User: An arginine on a strand of my target lies nestled among acidic and hydrophobic side chains of an antibody Fv. The target is a plasmid stabilization protein from unclassified Candidatus Peregrinibacteria.

Target: MTDKIQKFFDSQDEKTKARLKKKLEDVEDNPFYGRNIKRMAGYGKNVYRLRVGDIRIIYLVNSNRSIEILDVDYRGNIY

Starting Fv: VH: EVQLQQSGPELVKPGASVKMSCKASGYTSTNPILHWVKQKPGQGLEWIGFISISDDETKYNEKFKGKATLTSDKSSSTAYMELSSLTSKDSAVYYCARLRTLLYPKSYWGQGTTLTVSS VL: DVLMTQTPLSLPVSLGDQASISCRSSQSLVNSNGITYLEWYLQKPGQSPKLLIYKVSNRASGVPDRFSGSGSGTDFTLKISRVEAEDLGVYYCFQYSQDPFTFGGGTKLEIK

Computed backbone of the complex, before any changes:
């Protein structure tokens, strides 16, 4: 997780941090499917987007089932 | 938060099989990827494999293929490990674990299931 | 298999001392994505292991800043700047960059 991405998460209020934590845990368990999850075919193999309110999170699923957050920002700023 | 509740201790004879369980609970996730880890008394930790409760994908340490079989029941959010052809070498504490969360990382481990194989 | 060698096996210290624990892997732990999946765990007597450090150098949630991890490739170090009584137990390194995932043999941190 890059310094930019960490700063984005840390800048959120505690309610938003809790919501993000919860949604990211759901992704760890089922990274490929969900109404807030979309495959990002143009970004490479196994890259997905998670939507949390106005926040968009781009992530990679590795073969060891680890997940890496590639980018995060507000709607309209990230694609 | 995720809680992992493991089944109780087992005392079995050599040659038998045993099936132990690990139940996941919590509002955030009920279908985690669960790792299984062996710890012999007074010794270190040894990775057995993992199972994804959500899609039944498994990965095994080659050392435990034929010894351990990982299964799950998605409807009860429970993972199972069956150990076959038991010997005294299988006597250990067995943990299930969710190793690392993404945001503000933390690990979750069950309390362990003690298996004693004795004649 | 990736062999994870920890040294020392036992590390006697006085409270307040700095402690340093080494973990060496038989192969590079740099994944094809450029990330090193190397973690440190502490297991206190009678307890399950707890995550301390992930991705070589990042502290897990709630871990005091007296814990630090460093290293690259095949050579990794966990340091404790001022040992407290709650830090005593067995420390394990763990890798999941390569199949099968493997733990180090453990380092027991104990009072002199």
């Amino acid at each position: 997780m890059t310094d930019k991405i960490q700063k984005f998460f840390d800048s959120q209020d505690e309610k938003t941090k809790a919501r993000l934590k919860k949604k990211l845990e759901d992704v760890e368990d089922n990274p490929f499917y969900g109404r807030n999850i979309k495959r990002m075919a143009g970004y490479g193999k196994n890259v997905y987007r998670l939507r949390v309110g106005d926040i968009r999170i781009i992530y990679l699923v590795n073969s060891n089932r680890s997940i890496e957050i590639l980018d995060v920002d507000y709607r309209g700023n990230i694609y | 938060e995720v809680q992992l509740q493991q089944s109780g201790p087992e005392l079995v004879k050599p040659g038998a099989s045993v099936k132990m369980s690990c139940k996941a609970s919590g509002y955030t996730s009920t279908n985690p990827i669960l790792h299984w880890v062996k710890q012999k008394p007074g010794q270190g930790l040894e990775w057995i494999g993992f199972i994804s409760i959500s899609d039944d994908e498994t990965k095994y340490n080659e050392k435990f293929k034929g010894k351990a079989t990982l299964t799950s029941d998605k409807s009860s959010s429970t993972a199972y490990m069956e150990l076959s052809s038991l010997t005294s070498k299988d006597s250990a504490v067995y943990y299930c674990a969710r190793l690392r969360t993404l945001l503000y990382p933390k690990s979750y481990w069950g309390q362990g299931t003690t298996l004693t194989v004795s004649s | 298999d990736v062999l994870m060698t920890q040294t020392p096996l036992s590390l006697p210290v006085s409270l307040g001392d700095q402690a340093s624990i080494s973990c060496r892997s038989s192969q590079s732990l740099v994944n094809s994505n450029g990330i090193t999946y190397l973690e440190w765990y502490l297991q206190k007597p009678g307890q399950s292991p707890k995550l301390l450090i992930y991705k070589v150098s990042n502290r897990a949630s709630g871990v005091p800043d007296r814990f630090s991890g460093s290293g690259s490739g095949t050579d990794f170090t966990l340091k404790i700047s001022r040992v407290e009584a709650e830090d005593l137990g067995v420390y394990y390194c763990f890798q999941y960059s390569q199949d099968p995932f493997t733990f180090g043999g453990g380092t027991k941190l104990e009072i002199k």

How do they meet?

Expert: That arginine is Arg65. Elsewhere, heavy CDR3 lies against the target's helices, and the light chain covers the stretch from Asn62 to Glu68. All structures and binding changes here are computed predictions, not measurements. Numbering is sequential along each chain; antibody residues are marked heavy or light, and the rest are the target's. Each candidate is built on the template, the best design so far.

User: What does heavy E57Q/Y104N do? Heavy Glu57 forms a salt bridge with Arg65, and heavy Tyr104 hydrogen-bonds to Asp10.

Expert: The modelled interaction gets much weaker, with no reliable placement of the antibody. Losing a charge beside Arg65 may matter, but the two substitutions cannot be separated.

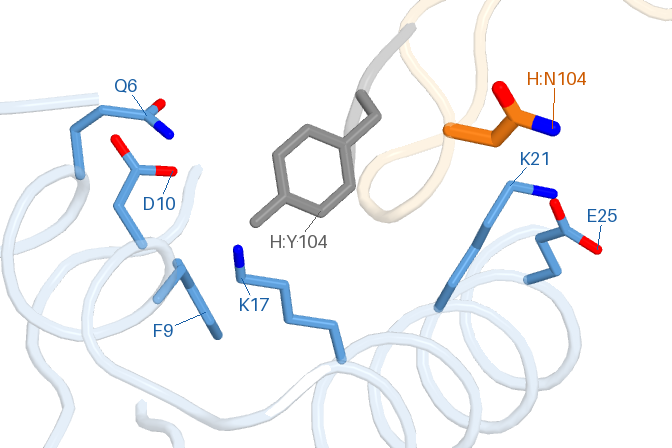
Heavy Y104N is overlaid on the template's pose near Gln6 and Asp10, with the old side chain gray, the new one orange and target residues blue. The close-ups each come from a single predicted structure, whose polar contacts are dashed; some don't hold up in repeat predictions, and the text doesn't count them.

User: And heavy L103E? The leucine rests against Phe9, Leu20, Lys21 and Leu24.

Expert: It is predicted to diminish binding sharply, and the pose becomes uncertain. This largely hydrophobic patch probably resists burying a carboxylate.

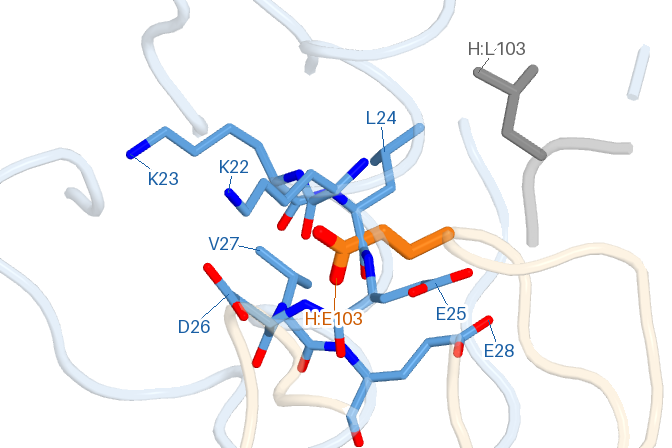
Heavy L103E is overlaid on the template's pose near Leu24 and Glu28.

User: Heavy Ile33 lies against Arg65. What about I33G?

Expert: Predicted binding falls steeply, and no dependable pose emerges. Glycine likely removes support for the arginine and may loosen the loop.

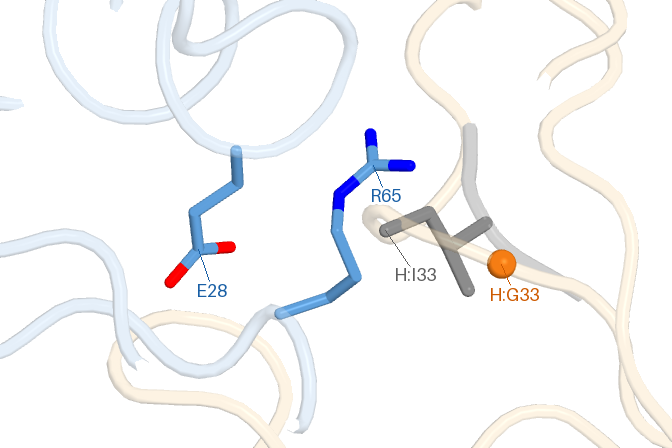
Heavy I33G is shown with Glu28 and Arg65.

User: What about light Y96R, where the tyrosine's backbone hydrogen-bonds to Asn64?

Expert: The modelled interaction becomes far weaker, without a trustworthy pose. Arginine could make the same backbone bond, so the lost ring or added charge is the likelier cause.

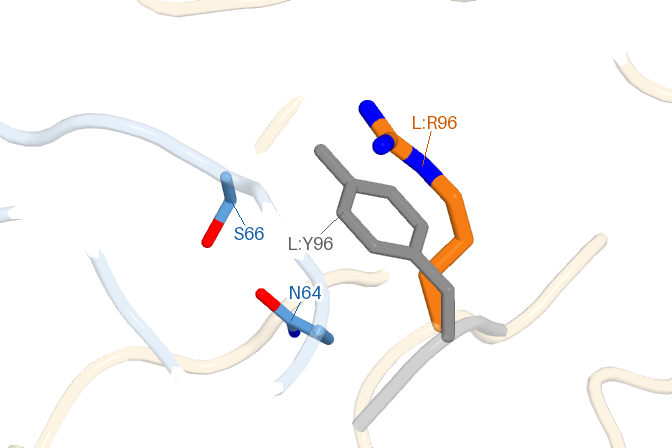
Light Y96R is overlaid on the template's pose beside Asn64 and Ser66.

User: Heavy Leu102 touches Leu24, Glu28 and Ile67, and its backbone bonds to Glu28. How does L102Y fare?

Expert: It is predicted to diminish binding. The tyrosine sits instead against Ile5, Gln6, Phe9 and Ile69, with a backbone bond to Gln6. That relocation suggests the ring does not fit the leucine's niche.

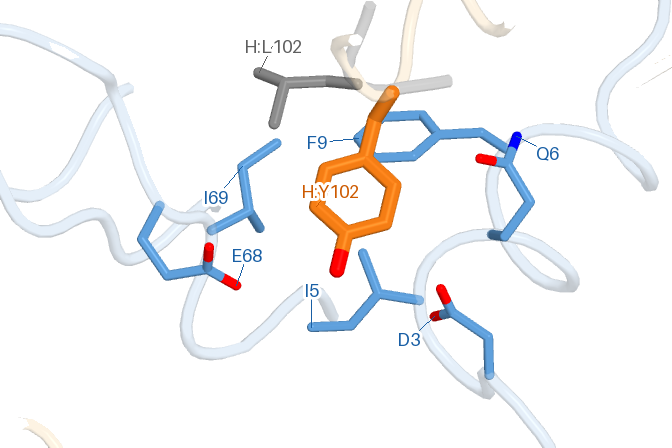
Heavy L102Y is shown near Ile5, Gln6, Phe9 and Ile69, with the template overlaid on the new pose.

User: And heavy L102P, at the same spot?

Expert: The modelled interaction gets weaker, and the placement is unclear. Proline lacks an amide hydrogen and restricts the backbone, which could disrupt the bond to Glu28.

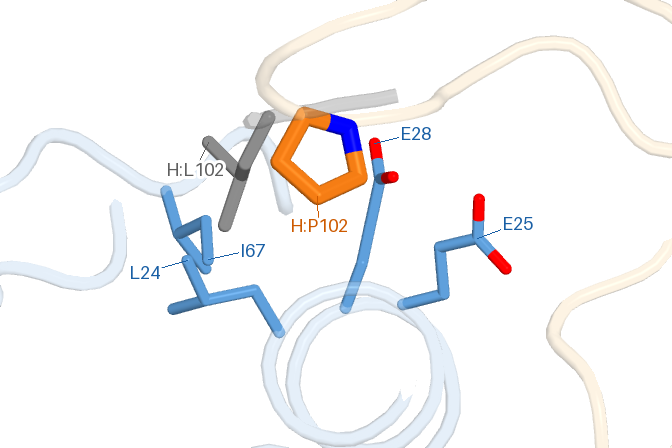
Heavy L102P is shown with Leu24, Glu28 and Ile67.

User: Light Asn31 only grazes Asn64. What does N31D do?

Expert: It is predicted to boost binding, and this candidate becomes the template. The aspartate hydrogen-bonds to Asn62, whose amide may favor a charged acceptor. Heavy CDR3 also adjusts: heavy Thr101 and the heavy Leu103 backbone bond to Glu28, while heavy Arg98 loses its salt bridge to Asp29. The benefit may therefore not be purely local.

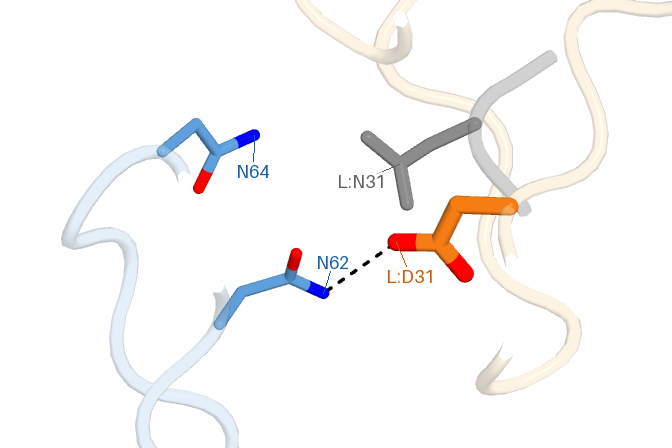
Light N31D is shown with Asn62 and Asn64.

User: What about heavy L99E? That leucine has no lasting target contact.

Expert: The modelled interaction weakens greatly, leaving no credible pose. Contacts don't explain this; the charge might disturb the loop's shape.

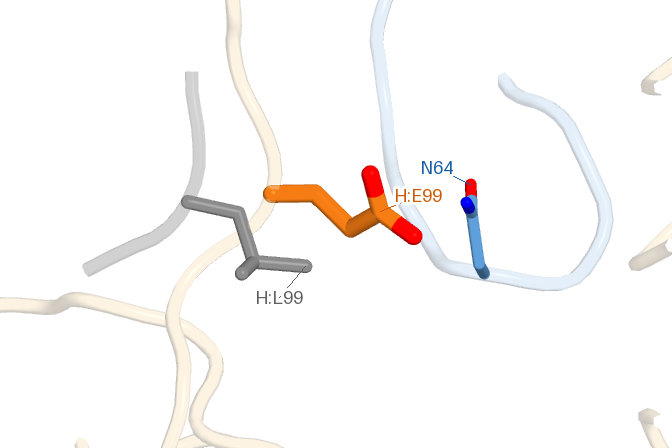
Heavy L99E is shown with Asn64.

User: And heavy T101S/L103F? Both old residues bond to Glu28, and the leucine also touches Lys21, Leu24 and Glu25.

Expert: Together they are predicted to diminish binding. Phenylalanine reaches Phe9, Leu20, Lys21 and Leu24, but both bonds to Glu28 disappear. That loss may outweigh the packing, though neither substitution is tested alone.

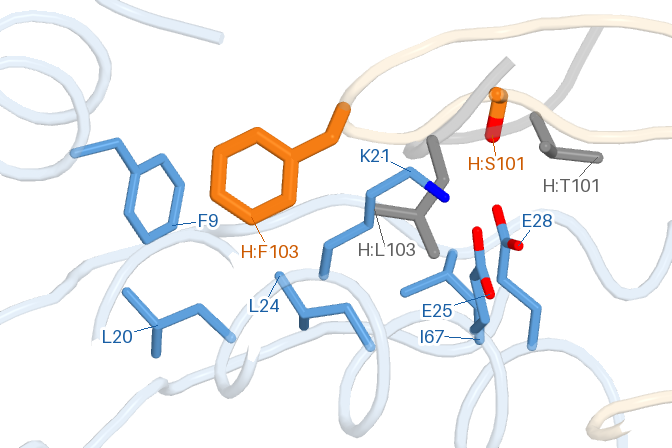
Heavy T101S/L103F is shown with Phe9, Leu20, Leu24 and Glu28.

User: How about heavy S52A/L103Y? It replaces the same leucine and a serine that just brushes Arg65.

Expert: The modelled interaction gets stronger, and both substitutions join light N31D in the template. Alanine still only brushes Arg65, while tyrosine lies against Phe9, Lys17, Leu20, Lys21 and Leu24. Heavy Arg100 gains a bond to Ser66 and the heavy Asn31 backbone one to Asp29, although heavy Thr101 and light Asp31 lose theirs. A ring with a polar tip plausibly suits a hydrophobic patch edged by lysines, but the alanine may contribute too.

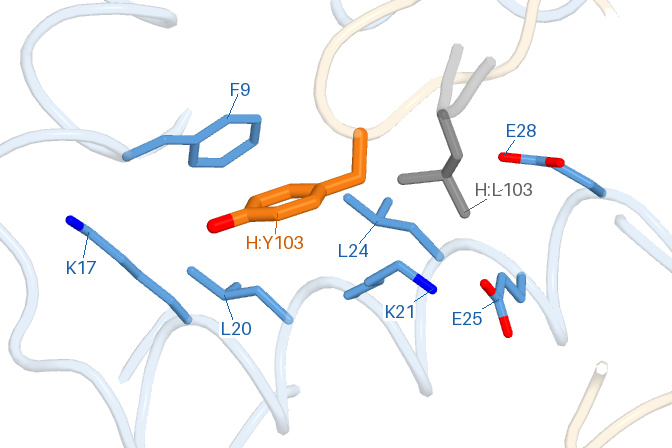
Heavy L103Y is shown with Phe9, Lys17, Leu20, Lys21 and Leu24.

User: Light Phe101 leans on Asn64. What does F101Y change?

Expert: Predicted binding is about the same, so the template stays. Tyrosine hardly reaches Asn64, while light Asp31 regains its bond to Asn62, possibly an even trade.

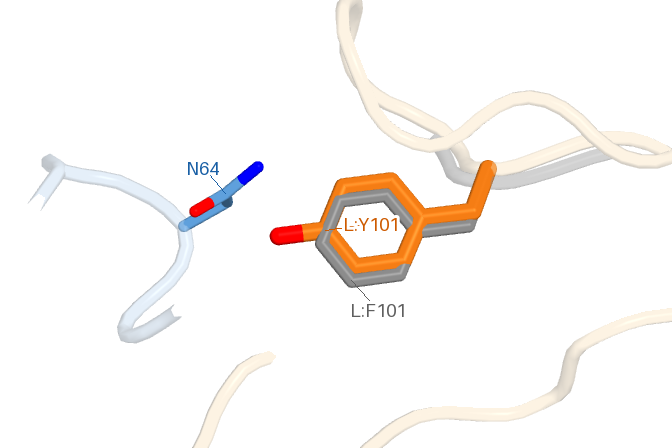
Light F101Y is shown beside Asn64.

User: And light D31H/I35G? The aspartate skims Asn62, and the isoleucine rests on Glu68.

Expert: This pair weakens the modelled interaction. Histidine only skims Asn62, Ser63 and Asn64, glycine makes no stable contact, and heavy Arg100 loses its bond to Ser66. Uncovering Glu68 or giving up the aspartate could each be responsible.

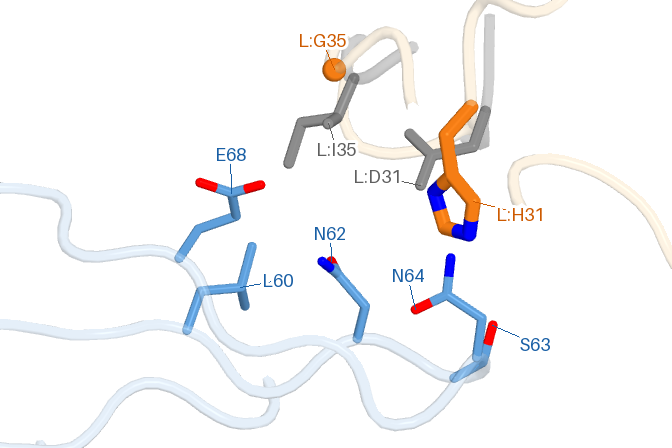
Light D31H/I35G is shown with Asn62, Ser63, Asn64 and Glu68.

User: What about heavy N31G/T101Q? The asparagine's backbone bonds to Asp29, and the threonine now just grazes Glu28.

Expert: The combination is predicted to diminish binding. Glutamine settles against Glu28, but the backbone bonds from heavy positions 30 and 31 to Asp29 are lost. Glycine may make heavy CDR1 too flexible, though its share is unknown.

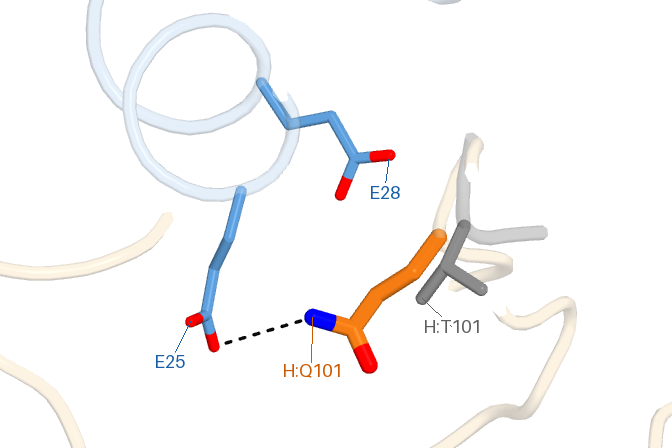
Heavy T101Q is shown with Glu25 and Glu28.

User: Light Tyr96 now rests on Asn64 as well as bonding to it. How does Y96W fare?

Expert: The modelled interaction holds about level, and the template is kept. Tryptophan preserves both contacts and adds Ser66, suggesting that either aromatic ring serves.

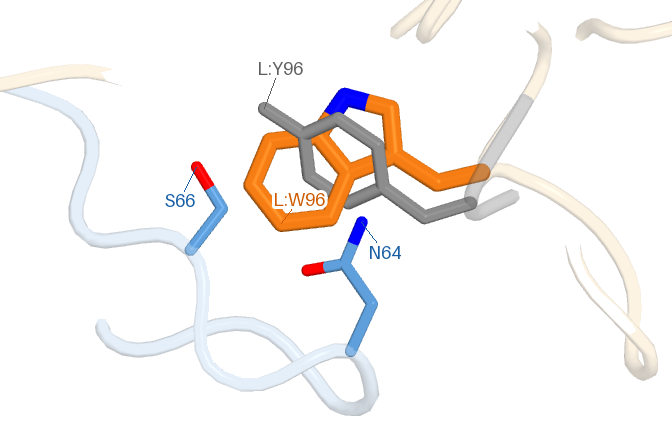
Light Y96W is shown with Asn64 and Ser66.

User: What if light Y96G removes that ring, and heavy L102M replaces the leucine touching Leu24, Glu28 and Ile67?

Expert: Predicted binding drops sharply. Both positions keep their backbone bonds, but methionine packs against Ser66 instead, and glycine no longer covers Asn64. Backbone bonds alone seem insufficient, whichever substitution costs more.

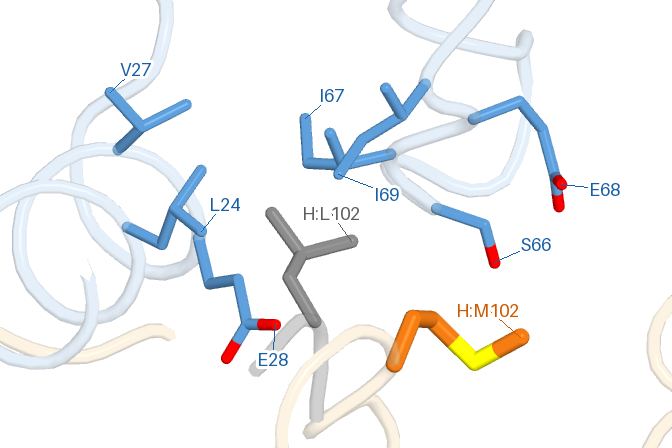
Heavy L102M is shown with Leu24, Glu28, Ser66 and Ile67.

User: Heavy Tyr104 touches Gln6 and bonds to Asp10. What about Y104L?

Expert: Predicted binding is essentially unchanged, and the template stands. Leucine makes no persistent contact, so the Asp10 bond looks dispensable. This casts suspicion on heavy E57Q in the first candidate, although asparagine at heavy 104 need not behave like leucine.

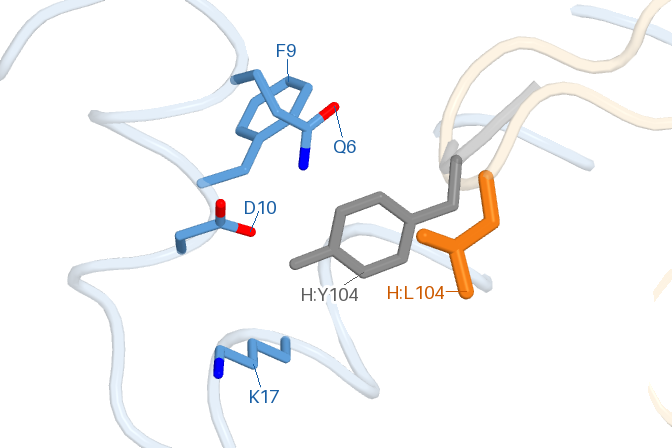
Heavy Y104L is shown with Gln6 and Asp10.

User: And heavy R100G/T101I? The arginine bonds to Ser66 and pairs with Glu68, while the threonine grazes Glu28.

Expert: The modelled interaction gets much weaker. Glycine loses hold of the target, isoleucine scarcely meets Glu28, and heavy CDR1 loses its bonds to Asp29. Removing a positive charge beside Glu68 is a plausible cause, but isoleucine may share the blame.

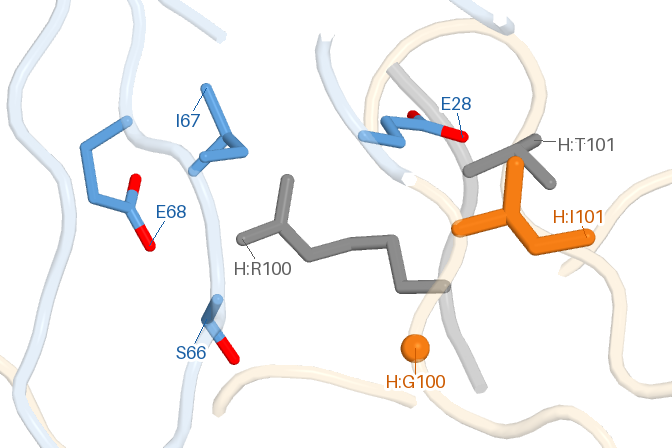
Heavy R100G/T101I is shown with Glu28, Ser66 and Glu68.

User: What does heavy T101G do alone, given that marginal contact with Glu28?

Expert: It is predicted to diminish binding. Glycine also grazes Glu28, but heavy Arg100 loses its bond to Ser66, and heavy Tyr104 moves from Gln6 and Asp10 to Lys21. The threonine probably helps shape the loop.

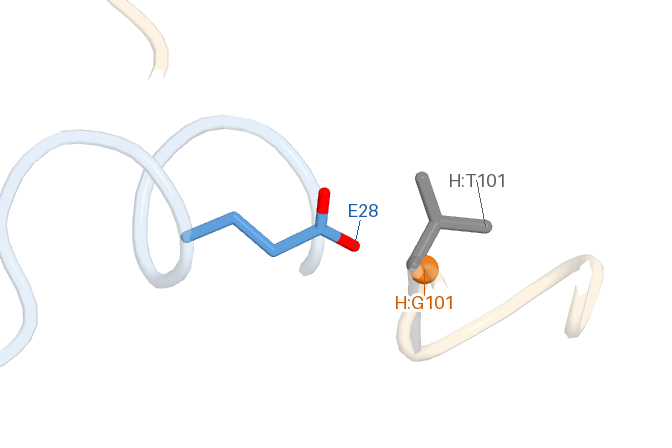
Heavy T101G is shown beside Glu28.

User: Which design comes out best overall?

Expert: The one carrying light N31D and heavy S52A/L103Y. Its modelled interaction is far stronger than the starting design's, and its interface is confidently predicted.

Final Fv: VH: EVQLQQSGPELVKPGASVKMSCKASGYTSTNPILHWVKQKPGQGLEWIGFIAISDDETKYNEKFKGKATLTSDKSSSTAYMELSSLTSKDSAVYYCARLRTLYYPKSYWGQGTTLTVSS VL: DVLMTQTPLSLPVSLGDQASISCRSSQSLVDSNGITYLEWYLQKPGQSPKLLIYKVSNRASGVPDRFSGSGSGTDFTLKISRVEAEDLGVYYCFQYSQDPFTFGGGTKLEIK

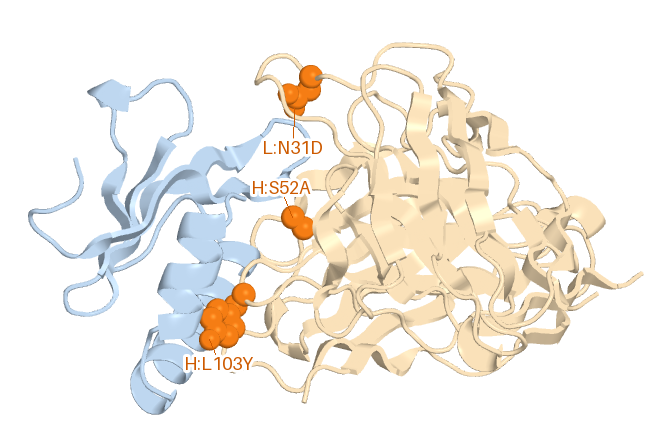
The whole final complex is shown with the target pale blue, the antibody pale orange and the side chains changed from the start as orange spheres.

User: What does this target want from a binder?

Expert: On the helices, the predictions favor leucine at heavy 102 and tyrosine at heavy 103, the latter tested only alongside alanine at heavy 52. Around Arg65, the preferred model has packing from heavy Ile33 and Phe50 and negative charge from heavy Asp55 and Glu57. Positive side chains meet the target's acids, heavy Arg98 at Glu28 and heavy Arg100 and light Lys55 at Glu68, while heavy CDR1 hydrogen-bonds to Asp29. Light Asn33 and Tyr37 bond to Asn62, and light Ile35 covers Glu68, though many of these contacts are not tested singly.

The predictions also favor aspartate at light 31 and an aromatic ring at light 96, and they tolerate leucine at heavy 104. They argue against glutamate at heavy 99 or 103, arginine at light 96, tyrosine or proline at heavy 102, and glycine at heavy 33 or 101.